Substitutions in a minibinder against Coxiellaceae ribonuclease 3

The binder covered a mostly helical surface of ribonuclease 3 from Coxiellaceae, where a strip of aromatic and aliphatic side chains runs between charged residues.

Target sequence: MNKFDELMQNLKHQFNDVGLLQMALSHRSVGVNNNERLEFLGDSILGFVITLELYKRYPKAQEGELSQMRASVVNGNVLAQLSVNLGIDANLLVGASEHKRRAQLSILSDALEAVVGAIYLDAGLEKCRCCLLSWYSERIDDLSTLIPKKDAKSRLQEWSQARKLSLPIYEILTSGEAHAKIFTATCCIKGLFHRTEGIGTTRRQAEQTAAMRFLELVEKNE

Starting binder, 63 residues: RRFDDDDRRAIRRAAIRLIYAAQREFERGRIDPAEFEELADYLEEYGLDDLAEALARWLRRRR

None of these binders was made or tested, so all structures and effects on binding are predictions. Each round began from the best design so far and was judged against it.

In round 1, alanine 14 to glycine and tyrosine 42 to isoleucine decreased predicted affinity. Ala14, in the binder's first helix, had rested on target Phe48. Tyr42, in its second, had touched the target's Phe48, Leu52, Leu125 and Arg129 and hydrogen-bonded to Glu126. The variant could not be placed reliably. Both substitutions removed bulk, and glycine tends to loosen helices, so either could have been responsible.

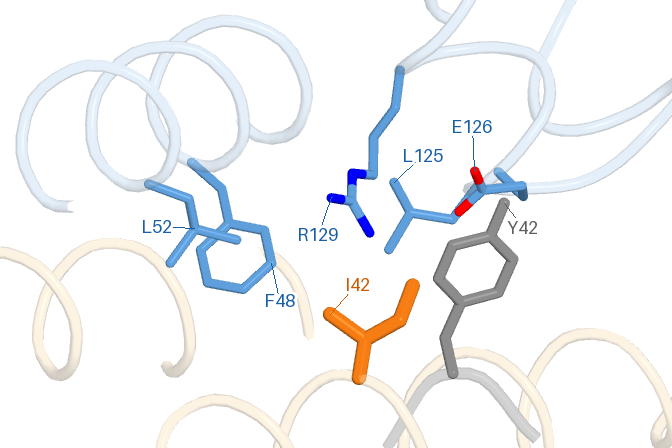
Tyrosine 42 to isoleucine near target Phe48, Leu52 and Leu125, with the old side chain gray, the new one orange and target residues blue. In every panel, a dashed line is a polar contact in that particular model; only those that persist from model to model count as bonds in the text.

Round 2, alanine 10 to phenylalanine, greatly increased predicted affinity. The alanine, in the first helix, had only grazed the target, whereas the ring lay against its Thr51, Glu63, Leu66, Ser67 and Arg70. It probably filled a vacant hollow, where even charged residues offer carbon-rich stems to pack against. The substitution was kept.

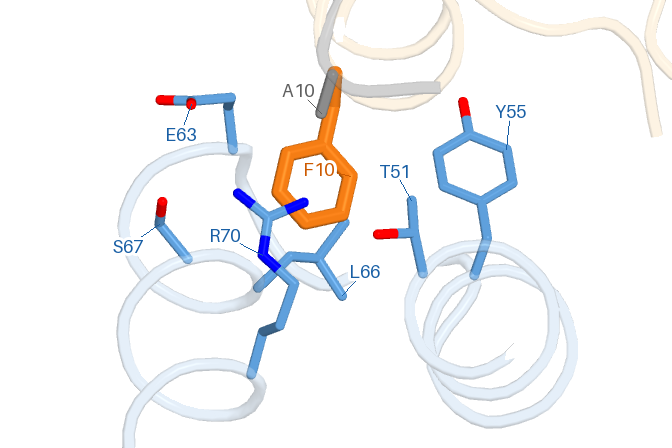
Alanine 10 to phenylalanine among target Thr51, Glu63, Leu66, Ser67 and Arg70.

With phenylalanine 3 to tyrosine in round 3, predicted binding was essentially unchanged. Either ring at this loop position leaned on target Tyr55, so the hydroxyl apparently added little. The binder retained Phe3.

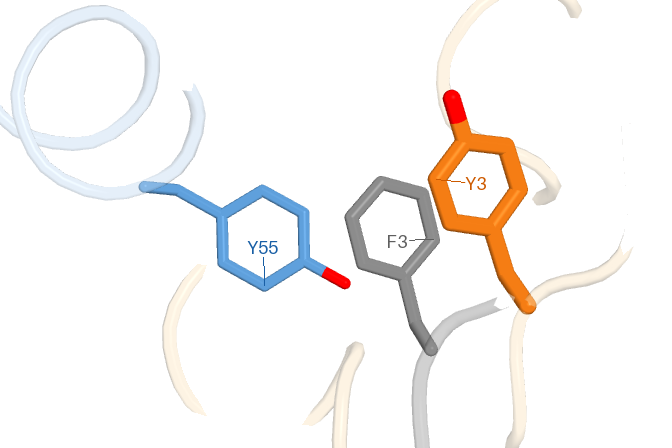
Phenylalanine 3 to tyrosine beside target Tyr55.

Alanine 14 to isoleucine, in round 4, was predicted to impair binding severely. The alanine's methyl group had sat against target Phe48 and Thr51, and the variant had no dependable bound structure. A branched side chain was probably too large for so close an approach.

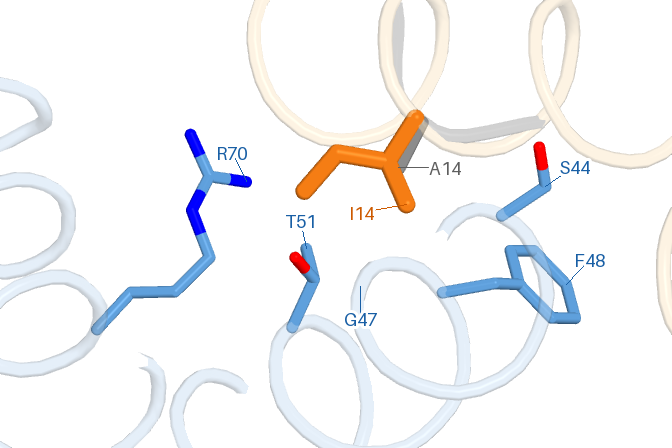
Alanine 14 to isoleucine, overlaid on the earlier pose, near target Gly47, Phe48 and Thr51.

Round 5 combined arginine 17 to leucine with tyrosine 46 to aspartate, and predicted affinity fell sharply. Arg17, in the binder's first helix, had formed a salt bridge with target Asp43, while Tyr46, in its second, had covered target Leu52 and Lys56. The new arrangement was uncertain. Losing the charge pair, the aromatic packing or both could explain the result.

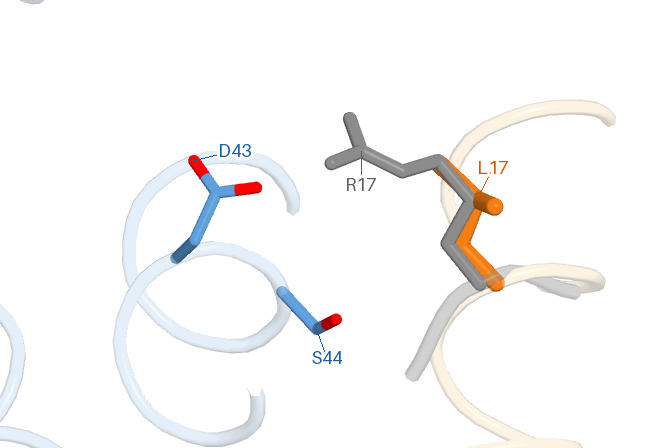
Arginine 17 to leucine, overlaid on the earlier pose, beside target Asp43 and Ser44.

In round 6, glutamate 38 to arginine reduced predicted binding. From the second helix, the glutamate had hydrogen-bonded to the backbone of target Leu125 and Glu126. Arginine made no lasting contact, plausibly because it cannot accept hydrogen bonds from backbone amides as a carboxylate does. Binder Glu35 picked up contacts with target Tyr120 and the Leu125 backbone, evidently without making up the loss.

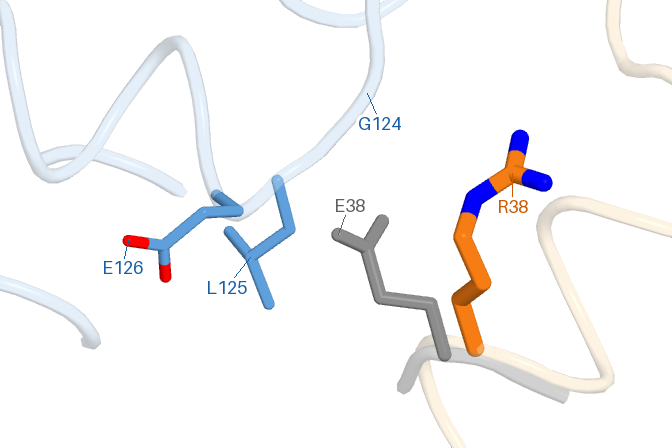
Glutamate 38 to arginine near target Gly124, Leu125 and Glu126.

Round 7 paired phenylalanine 10 to tyrosine with leucine 39 to serine, giving a large decrease in predicted affinity. No trustworthy placement emerged. The added hydroxyl may have fitted poorly in the hollow around binder Phe10. Binder Leu39, in the second helix, had only brushed target Phe48 and Leu125, but serine there might have weakened the binder's own fold.

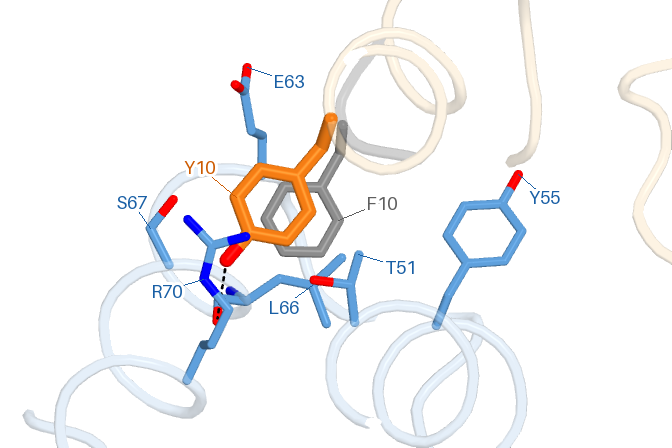
Phenylalanine 10 to tyrosine among target Thr51, Glu63, Leu66 and Arg70.

Arginine 8 to lysine and leucine 18 to glutamate followed in round 8, and predicted binding was greatly reduced. In the binder's first helix, Arg8 had made no consistent target contact, whereas Leu18 had nestled among the target's Ser44, Ile45, Phe48 and Leu125. The variant's position was unresolved. Burying a charge in that largely nonpolar patch seems the likelier cause, although neither substitution was tried alone.

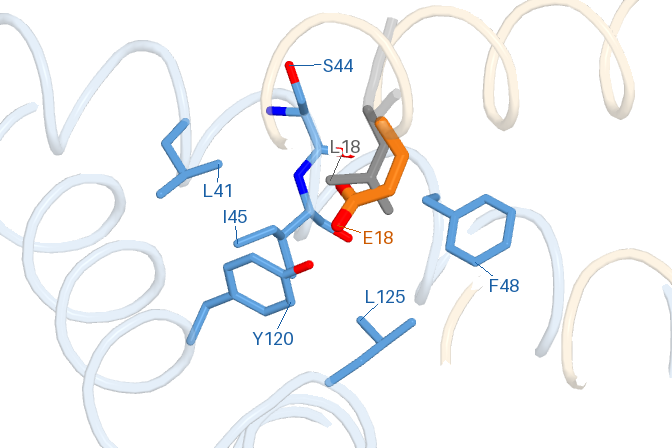
Leucine 18 to glutamate, overlaid on the earlier pose, among target Ser44, Ile45, Phe48 and Leu125.

Round 9, glutamate 25 to isoleucine, was predicted to impair binding strongly. In the best design so far, this first-helix glutamate lay against target Leu41 and Leu121. Such neighbors might seem to suit isoleucine, yet the variant could not be positioned with confidence. These contacts do not explain the loss.

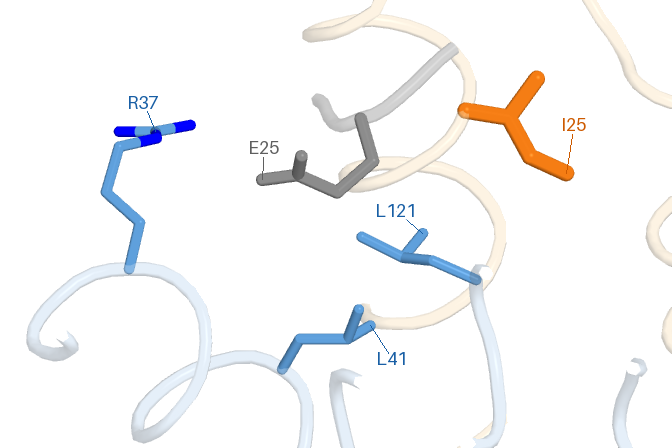
Glutamate 25 to isoleucine, overlaid on the earlier pose, near target Arg37, Leu41 and Leu121.

After phenylalanine 10 to histidine and leucine 18 to isoleucine in round 10, predicted affinity dropped steeply. Both original residues had been well packed against the target, and the variant gave no reliable complex. Histidine is smaller and more polar than phenylalanine, and isoleucine branches closer to the backbone than leucine, so either could have spoiled a close fit.

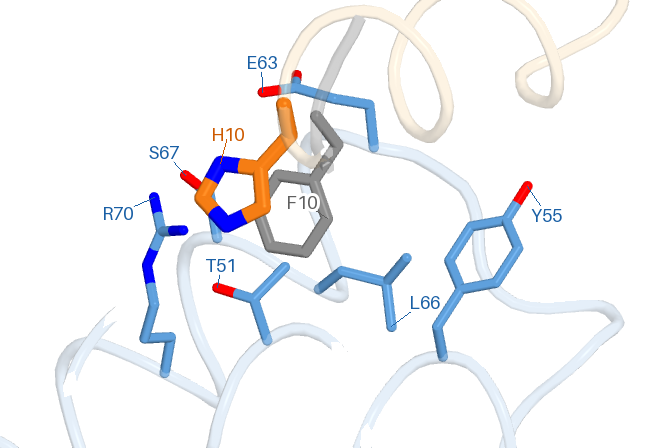
Phenylalanine 10 to histidine, overlaid on the earlier pose, among target Thr51, Glu63, Leu66 and Arg70.

In round 11, glutamate 35 to arginine and tyrosine 42 to isoleucine improved predicted binding. Glu35, in the binder's second helix, had scarcely reached the target. The arginine hydrogen-bonded to the backbone of target Tyr120, Leu121 and Asp122 and lay along Tyr120, Ala123 and Gly124, perhaps exploiting carbonyls exposed at a helix end. Binder Ile42 kept only the contacts with target Phe48 and Leu125. The contacts suggest that the arginine drove the gain, but no variant isolated it. Isoleucine's presence here also casts suspicion on the glycine in round 1, though the backgrounds differed. Both substitutions were carried forward.

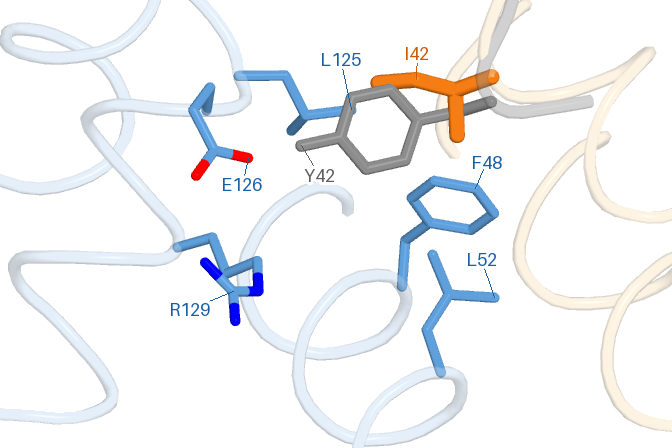
Tyrosine 42 to isoleucine near target Phe48, Leu52, Leu125, Glu126 and Arg129.

Round 12 brought arginine 28 to glutamate and leucine 51 to phenylalanine, which decreased predicted affinity. The glutamate, in the first helix, still touched target Arg37 and removed a close pairing of positive charges, which would ordinarily help. Binder position 51, in the third helix, had no steady contact with the target before or after, so the interface offered no clear explanation.

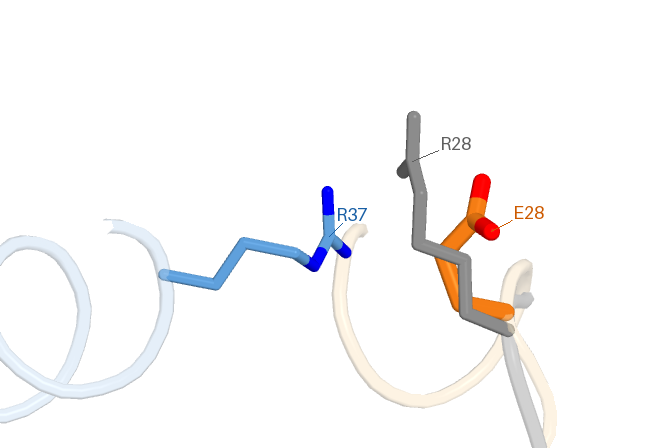
Arginine 28 to glutamate beside target Arg37.

Arginine 28 to glutamate alone, in round 13, left predicted binding about the same. The glutamate hardly met target Arg37, while binder Arg9 gained a salt bridge to target Glu63. This points to phenylalanine 51 as the liability in round 12, possibly through disturbed packing within the binder. Arg28 stayed in the design.

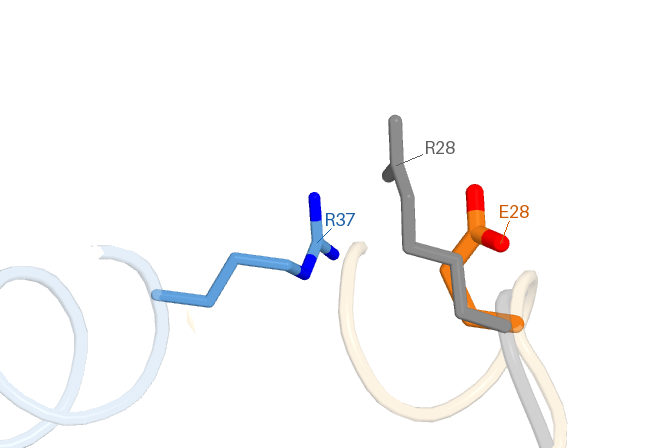
Arginine 28 to glutamate, shown with target Arg37.

In round 14, aspartate 6 to glutamate and glutamate 25 to leucine were predicted to impair binding. Either acid at position 6, in the first helix, merely skimmed target Glu63. Binder Glu25 formed a salt bridge with target Arg37 in the best design so far. Leucine replaced this with packing against target Arg37 and Leu41, and binder Leu18 lost touch with target Leu125. Together with round 9, this suggests that position 25 prefers glutamate to a nonpolar residue.

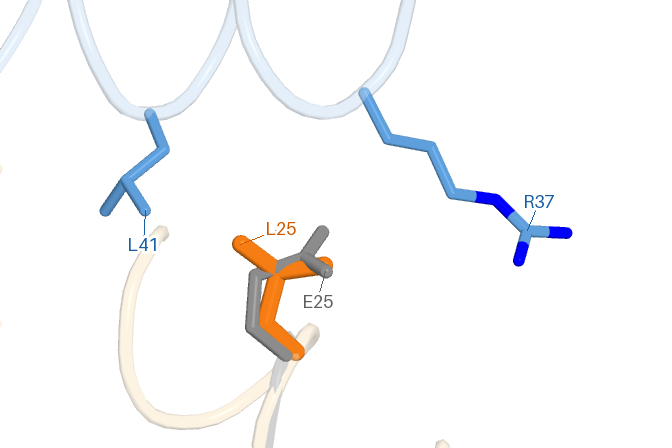
Glutamate 25 to leucine beside target Arg37 and Leu41.

Round 15 joined alanine 21 to valine with alanine 22 to leucine, and predicted affinity increased. In the binder's first helix, Val21 kept the contacts with target Phe40 and Leu41 and added Ser44, while Leu22 settled against target Tyr120, which alanine had hardly reached. Elsewhere, binder Leu39 and Leu43 met target Phe48 and binder Arg9 paired with target Glu63, although binder Leu18, Tyr20 and Ile31 lost some packing. The larger side chains probably filled spare room, but their shares cannot be separated. Both were kept.

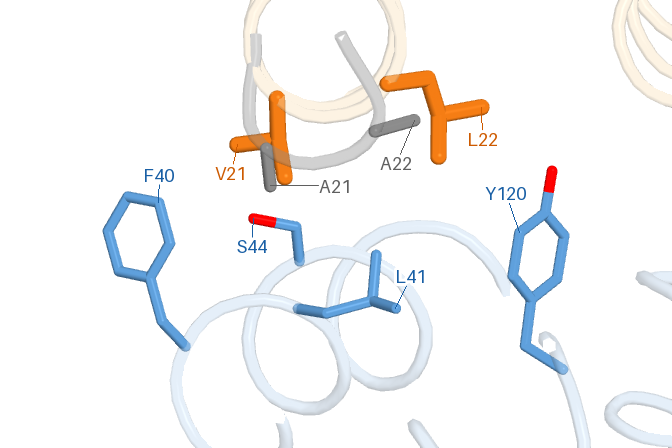
Alanine 21 to valine and alanine 22 to leucine near target Phe40, Leu41, Ser44 and Tyr120.

That variant was the best overall. It carried Phe10, Val21, Leu22, Arg35 and Ile42, with a confidently modelled interface and predicted binding greatly improved over the start.

Final binder: RRFDDDDRRFIRRAAIRLIYVLQREFERGRIDPARFEELADILEEYGLDDLAEALARWLRRRR

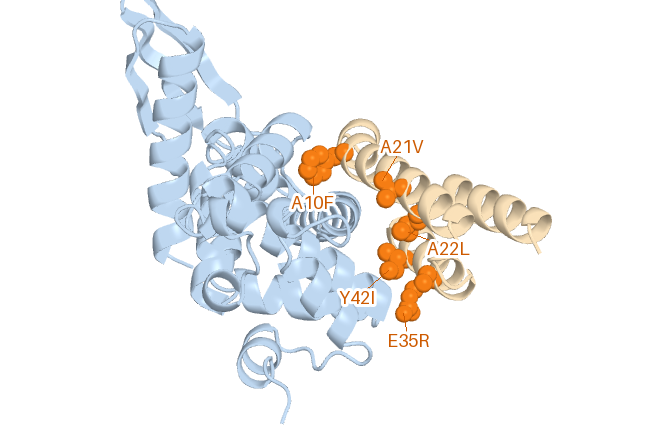
The final complex, with the target pale blue, the binder pale orange and side chains that differ from the start as orange spheres.

Against this target, the predictions favor a closely fitted nonpolar face on the binder's first helix: phenylalanine at 10 in the hollow by target Leu66, alanine at 14 and leucine at 18 over target Phe48, and valine and leucine together at 21 and 22. Second-helix positions 39, 42, 43 and 46 extend that packing across target Phe48 and Leu52.

Around this core they favor polar partners: glutamate at 25 near target Arg37, glutamate at 38 for the backbone of target Leu125 and Glu126, and, on the evidence of paired substitutions only, arginine at 17 for target Asp43 and at 35 by target Tyr120. They disfavor bulk at 14, nonpolar residues at 25 and arginine at 38. Less certainly, they also argue against glycine at 14, polar rings at 10, charge or altered branching at 18, and phenylalanine at 51.